Replacements in a minibinder against a Listeria TetR family regulatory protein

The target is a TetR family regulatory protein from Listeria.

Target sequence: MSSFQDYFALDIKDRINHPFQSGFDTVYMDMQLALEKQKNDDTFFKTMASFFLTEFQKDIEANIDKLTVASDIPPDLLTYIYAANLGAIMYWSQQMTEPADWAQMDTLFKAVLPVKIDL

Starting binder: GKLKKELEGLSNAEKTKLVTDNVVGIVMENFDVSEDRIRAVASQVADHAVKNEMPLGKFLAYMVLLEVKRQRGDKVTKKKLDEVYDELLDLLD

The predicted pose of the binder on its target:
Amino acid sequence: MSSFQDYFALDIKDRINHPFQSGFDTVYMDMQLALEKQKNDDTFFKTMASFFLTEFQKDIEANIDKLTVASDIPPDLLTYIYAANLGAIMYWSQQMTEPADWAQMDTLFKAVLPVKIDL
Amino acid sequence: GKLKKELEGLSNAEKTKLVTDNVVGIVMENFDVSEDRIRAVASQVADHAVKNEMPLGKFLAYMVLLEVKRQRGDKVTKKKLDEVYDELLDLLD
């Protein structure tokens, strides 16, 4: 399977509680590389964005009964926040000169995500 | 692309299967890779594109060849990957 398929085959507990120790960095790098190679191809970007956001949405919907969500967050907004927070932490980590600390990045992700998962 | 006429009139499930089978066929003729993993990638991307009426071509070809690169690493050349990418686009675009 691709890094993306390996990542989304994991239990939702892993993806919510420790996404970076679970390999999200590899998924992010695959997407970043794709954008760099297909720069200025608007159709490619739209298709890629649609595909990955759809997979995140499926992930949230399939696991919604395992999640404790802050009230009044629509599910589609929750998907955007989930995806955006992962991307932001990855982008932030890439600005550092030191090797990434996946455990620290997971701690930061949990601190900013408006969702908890039951173990 | 070469599949355009064959896709006409098919259900979404039939379109996904036809696209997946043809993409897998091209990849397996050109690379020594796990068919099951190529098929999993191809079917997932094709299903999404078909259901959402999005282009099949570049993204599907990219994702499938990314899986080839993942399995083979430096054992495949950029030239060979580019040749098969173009063949996949001729099929899909």
């Amino acid at each position: 399977m691709s890094s993306f398929q390996d990542y989304f085959a994991l239990d939702i507990k892993d993806r919510i509680n420790h996404p970076f120790q679970s390999g999200f960095d590899t998924v992010y790098m695959d997407m970043q590389l794709a954008l760099e190679k297909q720069k200025n191809d608007d159709t490619f970007f739209k298709t890629m964005a649609s595909f990955f956001l759809t997979e995140f949405q499926k992930d949230i919907e399939a696991n919604i009964d395992k999640l404790t969500v802050a009230s009044d967050i629509p599910p589609d907004l929750l998907t955007y926040i989930y995806a955006a927070n992962l991307g932001a932490i990855m982008y932030w980590s890439q600005q550092m000169t030191e090797p990434a600390d996946w455990a620290q990045m997971d701690t930061l992700f949990k601190a900013v995500l408006p969702v908890k998962i039951d173990l | 692309g070469k599949l355009k006429k064959e896709l006409e009139g098919l259900s979404n499930a039939e379109k996904t299967k036809l696209v997946t089978d043809n993409v897998v066929g091209i990849v397996m003729e050109n690379f020594d890779v796990s068919e099951d993993r190529i098929r999993a990638v191809a079917s997932q991307v094709a299903d999404h594109a078909v259901k959402n009426e999005m282009p099949l071509g570049k993204f599907l070809a990219y994702m499938v060849l990314l899986e080839v690169k993942r399995q083979r690493g430096d054992k495949v050349t950029k030239k060979k990957l580019d040749e098969v990418y173009d063949e996949l686009l001729d099929l899909l675009d």

All structures and binding outcomes here come from computation, not measurement.

1. The first mutant carries P55R, in a binder loop where the proline rests against target T43. Its engagement with the target likely fades relative to the starting design, our reference. No reliable pose emerges, but a long, charged arginine may suit this spot less than a compact ring that stiffens the loop.

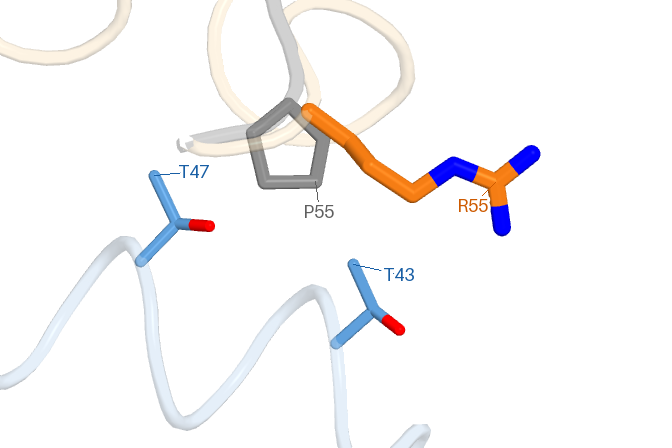
P55R beside target T43 and T47, with the old side chain gray, the new one orange and target residues blue. Here and below, any dashes link polar atoms that lie close in one sampled model; the text follows the consensus of the predictions, so the two can differ.

2. K58A replaces a helix 4 lysine that forms a salt bridge with target D41 and lies against target F44. In predicted binding, this is a step backward from the reference. The binder cannot be placed with confidence; alanine presumably gives up both the charge pair and the aliphatic stem covering the ring.

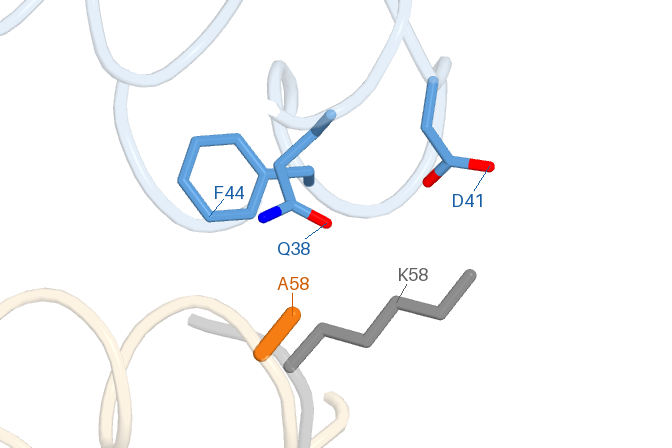
K58A with target Q38, D41 and F44.

3. V45N and Y62I come together. The valine touches target F51, while the tyrosine contacts target A34 and F44 and hydrogen-bonds to the A34 backbone. Computationally, this mutant binds far less well than the reference. Its pose is uncertain, and either a polar amide against the phenylalanine or the loss of the hydroxyl could be responsible.

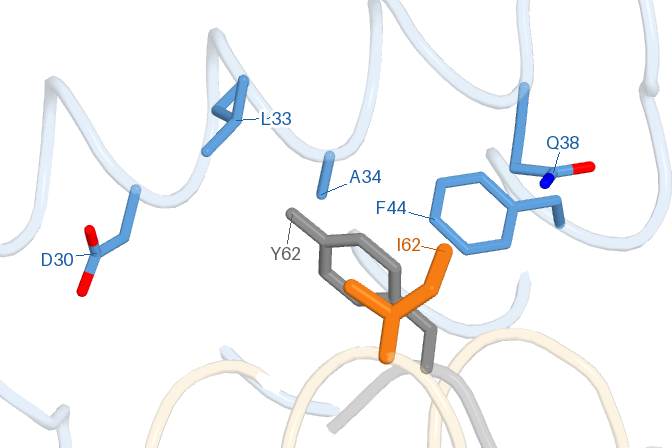
Y62I with target D30, L33, A34, Q38 and F44.

4. V45K changes only the helix 3 valine that meets target F51. The mutant is predicted to underperform the reference by a wide margin, and has no dependable pose. Since asparagine here also accompanies a large drop, I infer that this site favors a nonpolar side chain.

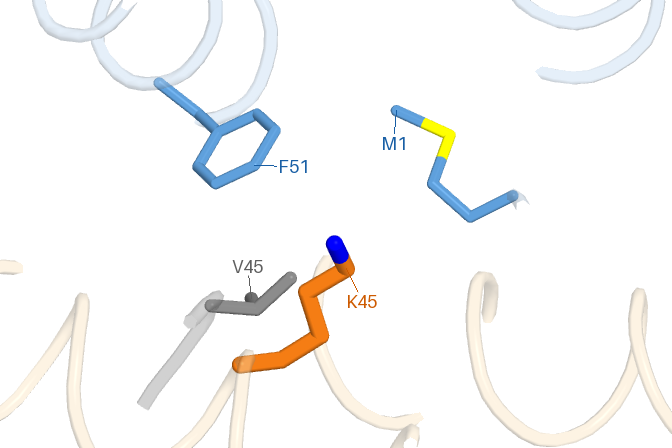
V45K with target M1 and F51.

5. A40S and V41T add two hydroxyls to helix 3, where the A40 backbone hydrogen-bonds to target Q5 and V41 grazes target S2 and Q5. The predicted effect on binding is neutral, and the reference stays. T41 gains a hydrogen bond to Q5 while S40 merely brushes it, so one bond seems to have been traded for another.

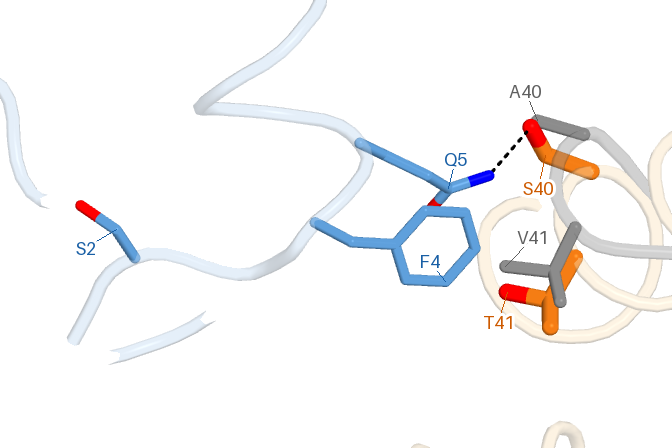
V41T and A40S with target S2, F4 and Q5.

6. R70E reverses the charge of a helix 4 arginine that hydrogen-bonds to the backbone of target M1 and touches target S2. The mutant is expected to bind much as before, so the reference is unchanged. E70 still touches S2, but the M1 bond goes, as do two hydrogen bonds from binder H48. The arginine's hold on the presumably mobile target terminus may be worth little.

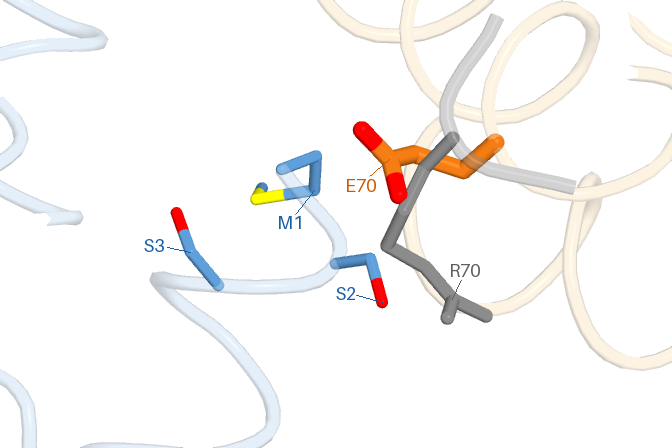
R70E with target M1, S2 and S3.

7. F59I is paired with E67S. The phenylalanine sits among target F44, T47, M48 and F51, and the glutamate hydrogen-bonds to the backbone of target M1 and S2. Engagement likely fades sharply against the reference, and no trustworthy pose is found. I suspect isoleucine underfills the hydrophobic patch, though the serine could also contribute.

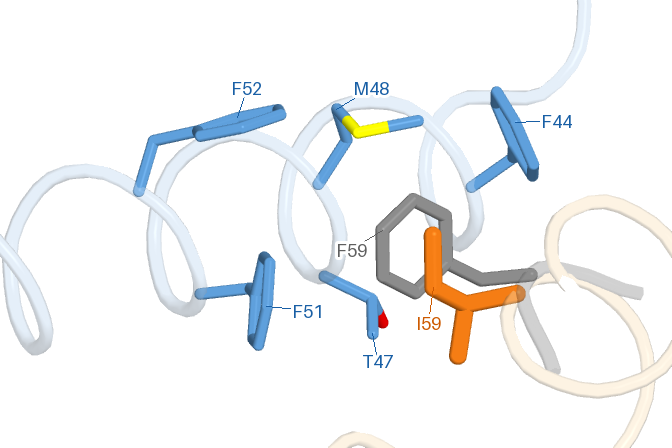
F59I with target F44, T47, M48, F51 and F52.

8. V41L enlarges the valine that skims target S2 and Q5, and D82Y replaces a helix 5 aspartate with no steady target contact. In predicted binding, the pair is an improvement and becomes the reference. L41 settles against target F4 and Q5, Y82 just reaches target K37, and binder R37 gains hydrogen bonds to target S3 and Q5. Fuller packing may help, but neither replacement can be credited alone.

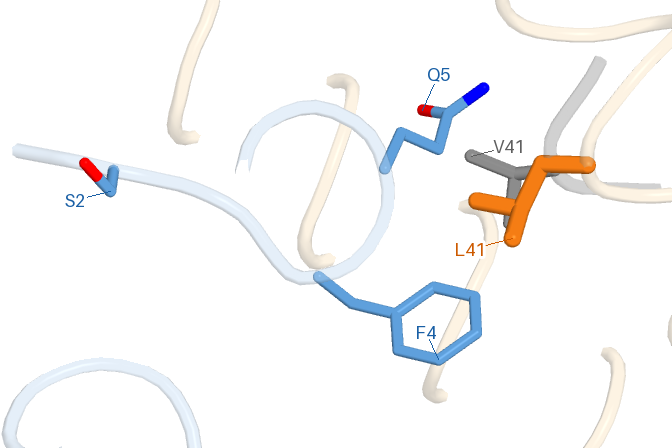
V41L with target S2, F4 and Q5.

9. V19I alters a helix 2 residue with no steady target contact, while L41V shortens the leucine lying against target F4 and Q5. Computationally, the mutant compares unfavorably with the reference. V41 keeps both contacts and I19 makes none, but binder R37 and Y62 each lose a hydrogen bond to the target. That suggests a small shift in seating, which either replacement might cause.

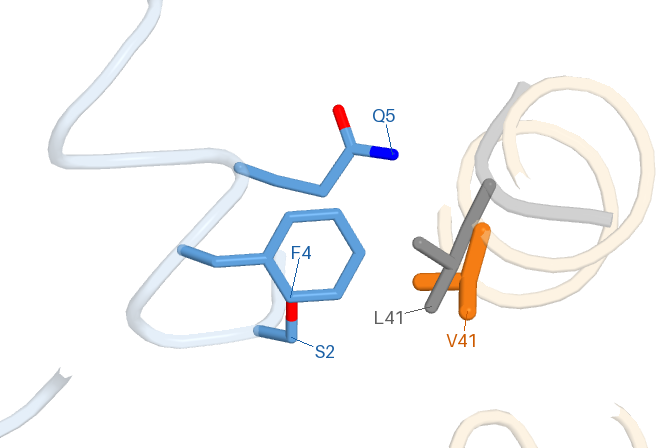
L41V with target S2, F4 and Q5.

10. Y62K replaces the helix 4 tyrosine, which in the current reference touches target A34 and F44 and hydrogen-bonds to the backbone of target D30. The mutant is predicted to far outperform the reference and takes its place. K62 keeps both nonpolar contacts and hydrogen-bonds to the backbone of target L33, A34 and E36. Its ammonium group probably caps the end of that target helix, where carbonyls lack partners. Binder L66 also gains contact with L33 and A34, and binder Y82 hydrogen-bonds to target K37.

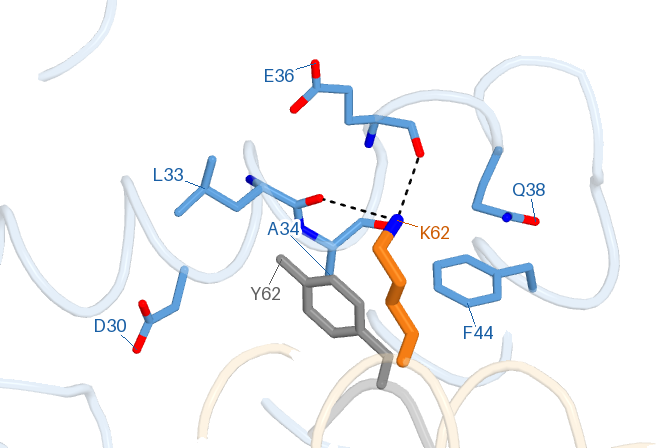
Y62K with target D30, L33, A34, E36, Q38 and F44.

11. K62T puts a short, branched residue in place of the lysine bonded to the backbone of target L33, A34 and E36. The predicted effect is detrimental, so the lysine stays. T62 still touches target A34 and F44 but makes none of those bonds, which suggests that the lysine's reach and charged tip matter beyond simple packing.

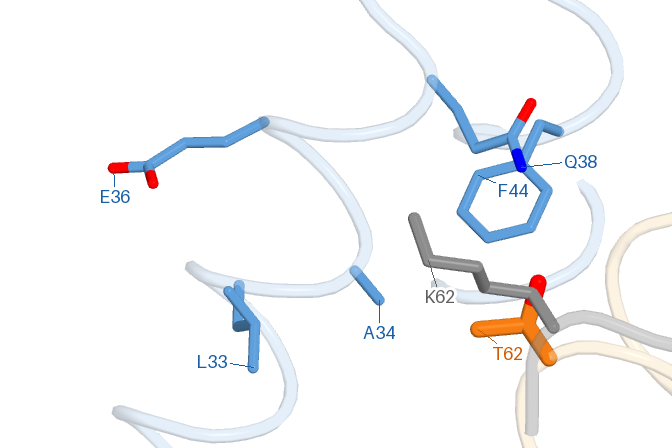
K62T with target L33, A34, E36, Q38 and F44.

12. M63A and L66F change two helix 4 residues, the methionine touching target F4 and the leucine touching target L33 and A34. The mutant is expected to bind much less readily than the reference. Without a reliable pose I can only guess that alanine leaves a cavity, that phenylalanine crowds the target helix, or both.

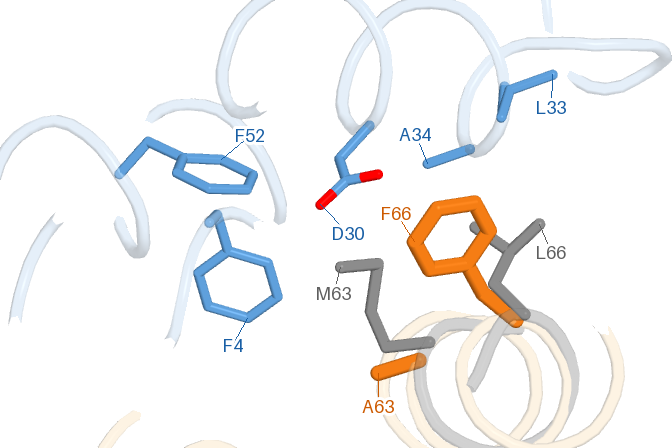
L66F and M63A, laid onto the earlier design's pose, with target F4, D30, L33, A34 and F52.

13. R37K is combined with K62F. The arginine hydrogen-bonds to target S3 and pairs with target D6, and the lysine bonds to the backbone of target L33, A34 and E36. Engagement likely falls well below that of the reference. Binder K37 keeps the salt bridge but loses S3. F62 contacts target L33, A34, K37 and F44, yet cannot donate hydrogen bonds, a plausible cost that is not isolated here.

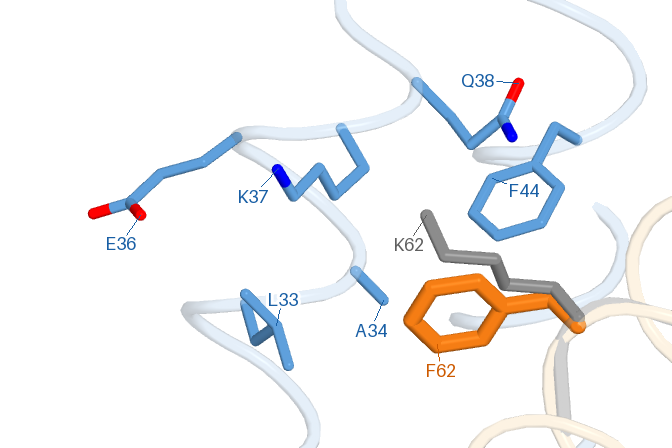
K62F with target L33, A34, E36, K37, Q38 and F44.

14. M63V, at the methionine against target F4, comes with R70E, at an arginine that now touches target M1 and S3 and forms a salt bridge with target D30. In predicted binding, this is a long step backward from the reference. V63 touches M1 instead of F4, and E70 bonds to the M1 backbone without the salt bridge. R70E was neutral earlier, which casts suspicion on the valine, but the arginine had no D30 pairing to lose then.

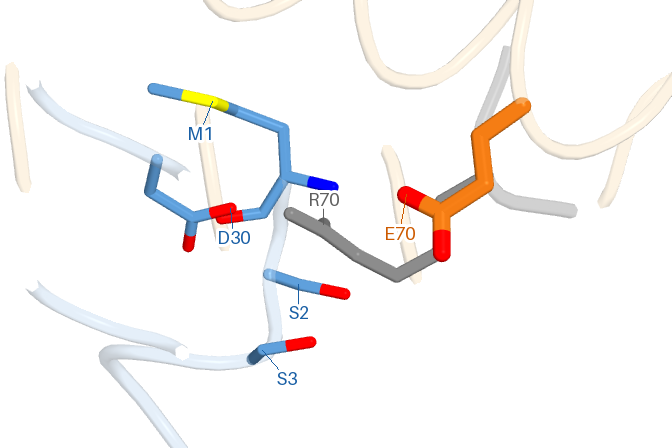
R70E with target M1, S2, S3 and D30.

15. M54H replaces a loop methionine lying across target T47 and S50. Computationally, the mutant binds far less well than the reference, and its placement is uncertain. A rigid, polar imidazole probably cannot follow this surface as a flexible methionine does.

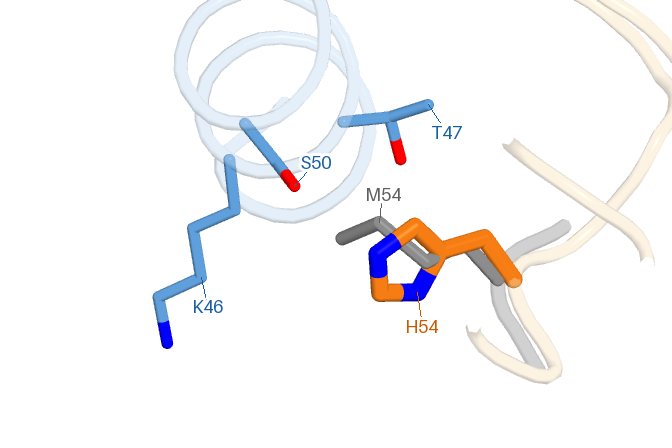
M54H, laid onto the earlier design's pose, with target K46, T47 and S50.

16. F59W and Q71W introduce two tryptophans, one for the phenylalanine among target F44, T47, M48 and F51, the other for a glutamine that hardly reaches target M1. The mutant is predicted to underperform the reference badly, with no convincing pose. The indole may overfill the site that isoleucine perhaps underfilled, although both mutants carry a second replacement.

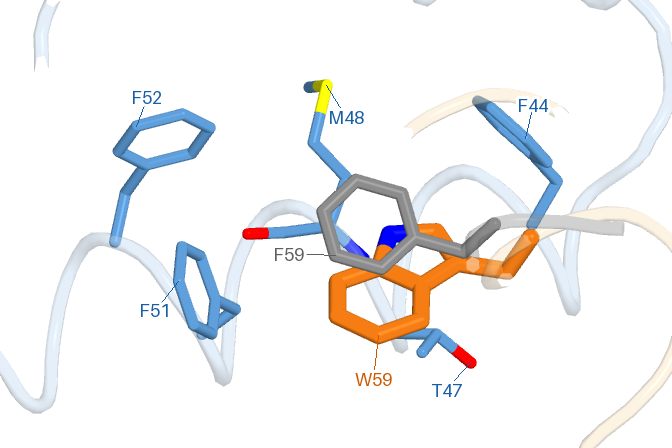
F59W, laid onto the earlier design's pose, with target F44, T47, M48, F51 and F52.

17. L41V and L66I exchange two leucines, the first against target F4 and Q5, the second against target L33 and A34. The predicted effect is favorable, and this mutant becomes the reference. I66 keeps the same partners and V41 gives up F4, while binder A40, V41 and Q44 gain hydrogen bonds to Q5 and binder F59 reaches target F52. The helices may seat better. L41V accompanied a loss earlier, so I66 is a tempting explanation, but the background differs too.

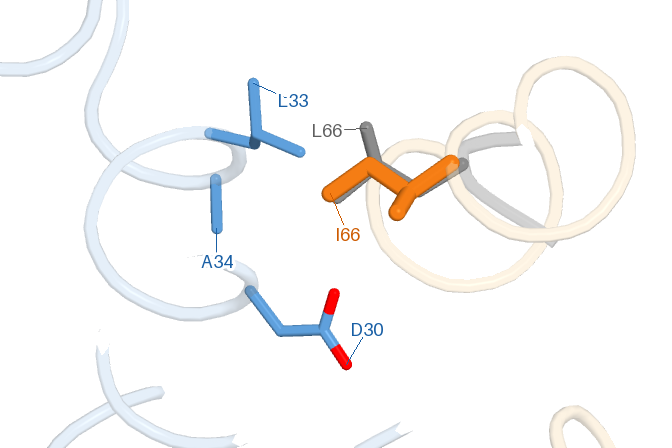
L66I with target D30, L33 and A34.

18. K62F is joined by Y82D. The lysine hydrogen-bonds to the backbone of target L33 and E36, and the tyrosine to target K37. The mutant is expected to bind far less readily, and the reference stands. F62 again makes only packing contacts, and D82 has no steady partner. Both F62 mutants lose the backbone bonds and the bond from position 82 to K37, so either loss may matter.

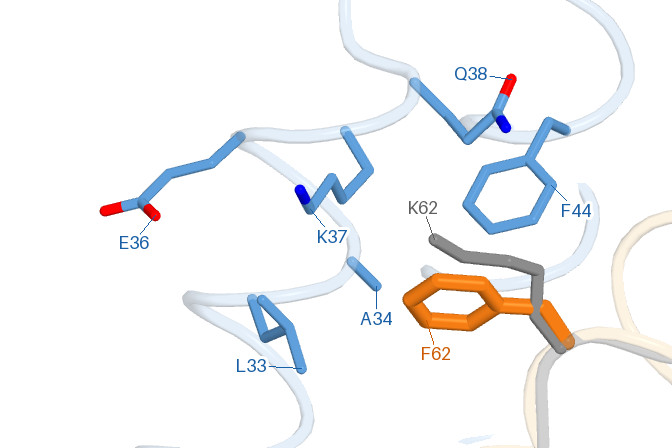
K62F with target L33, A34, E36, K37, Q38 and F44.

The best design is mutant 17, predicted to bind far better than the start. It carries Y62K, L66I and D82Y, with position 41 back to valine.

Final binder: GKLKKELEGLSNAEKTKLVTDNVVGIVMENFDVSEDRIRAVASQVADHAVKNEMPLGKFLAKMVLIEVKRQRGDKVTKKKLYEVYDELLDLLD

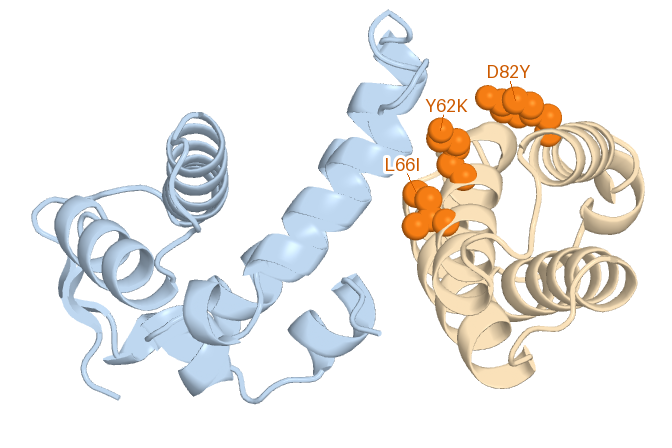
The whole final complex, with the target pale blue, the binder pale orange and side chains that differ from the start as orange spheres.

The predictions favor a closely fitted nonpolar center: binder F59 among target F44, T47, M48, F51 and F52, flanked by binder V45 on F51, M63 on target F4 and I66 on target L33 and A34. In the binder's loop, they prefer flexible M54 and compact P55 against the target's threonines.

Around that center, they favor two binder lysines, K62 reaching the backbone at the end of the target helix and K58 pairing with target D41, both laying their stems on F44. The final model also has binder R37 paired with target D6, R70 with target D30, Y82 bonded to target K37, and Q44 and H48 bonded to target Q5, E55, S50 and T54, though these are less well tested.

They disfavor charge or polarity at binder positions 45, 54 and 55, and shortening either lysine. On the weaker evidence of paired replacements, they also argue against phenylalanine at 62 or 66, resizing F59 and trimming M63.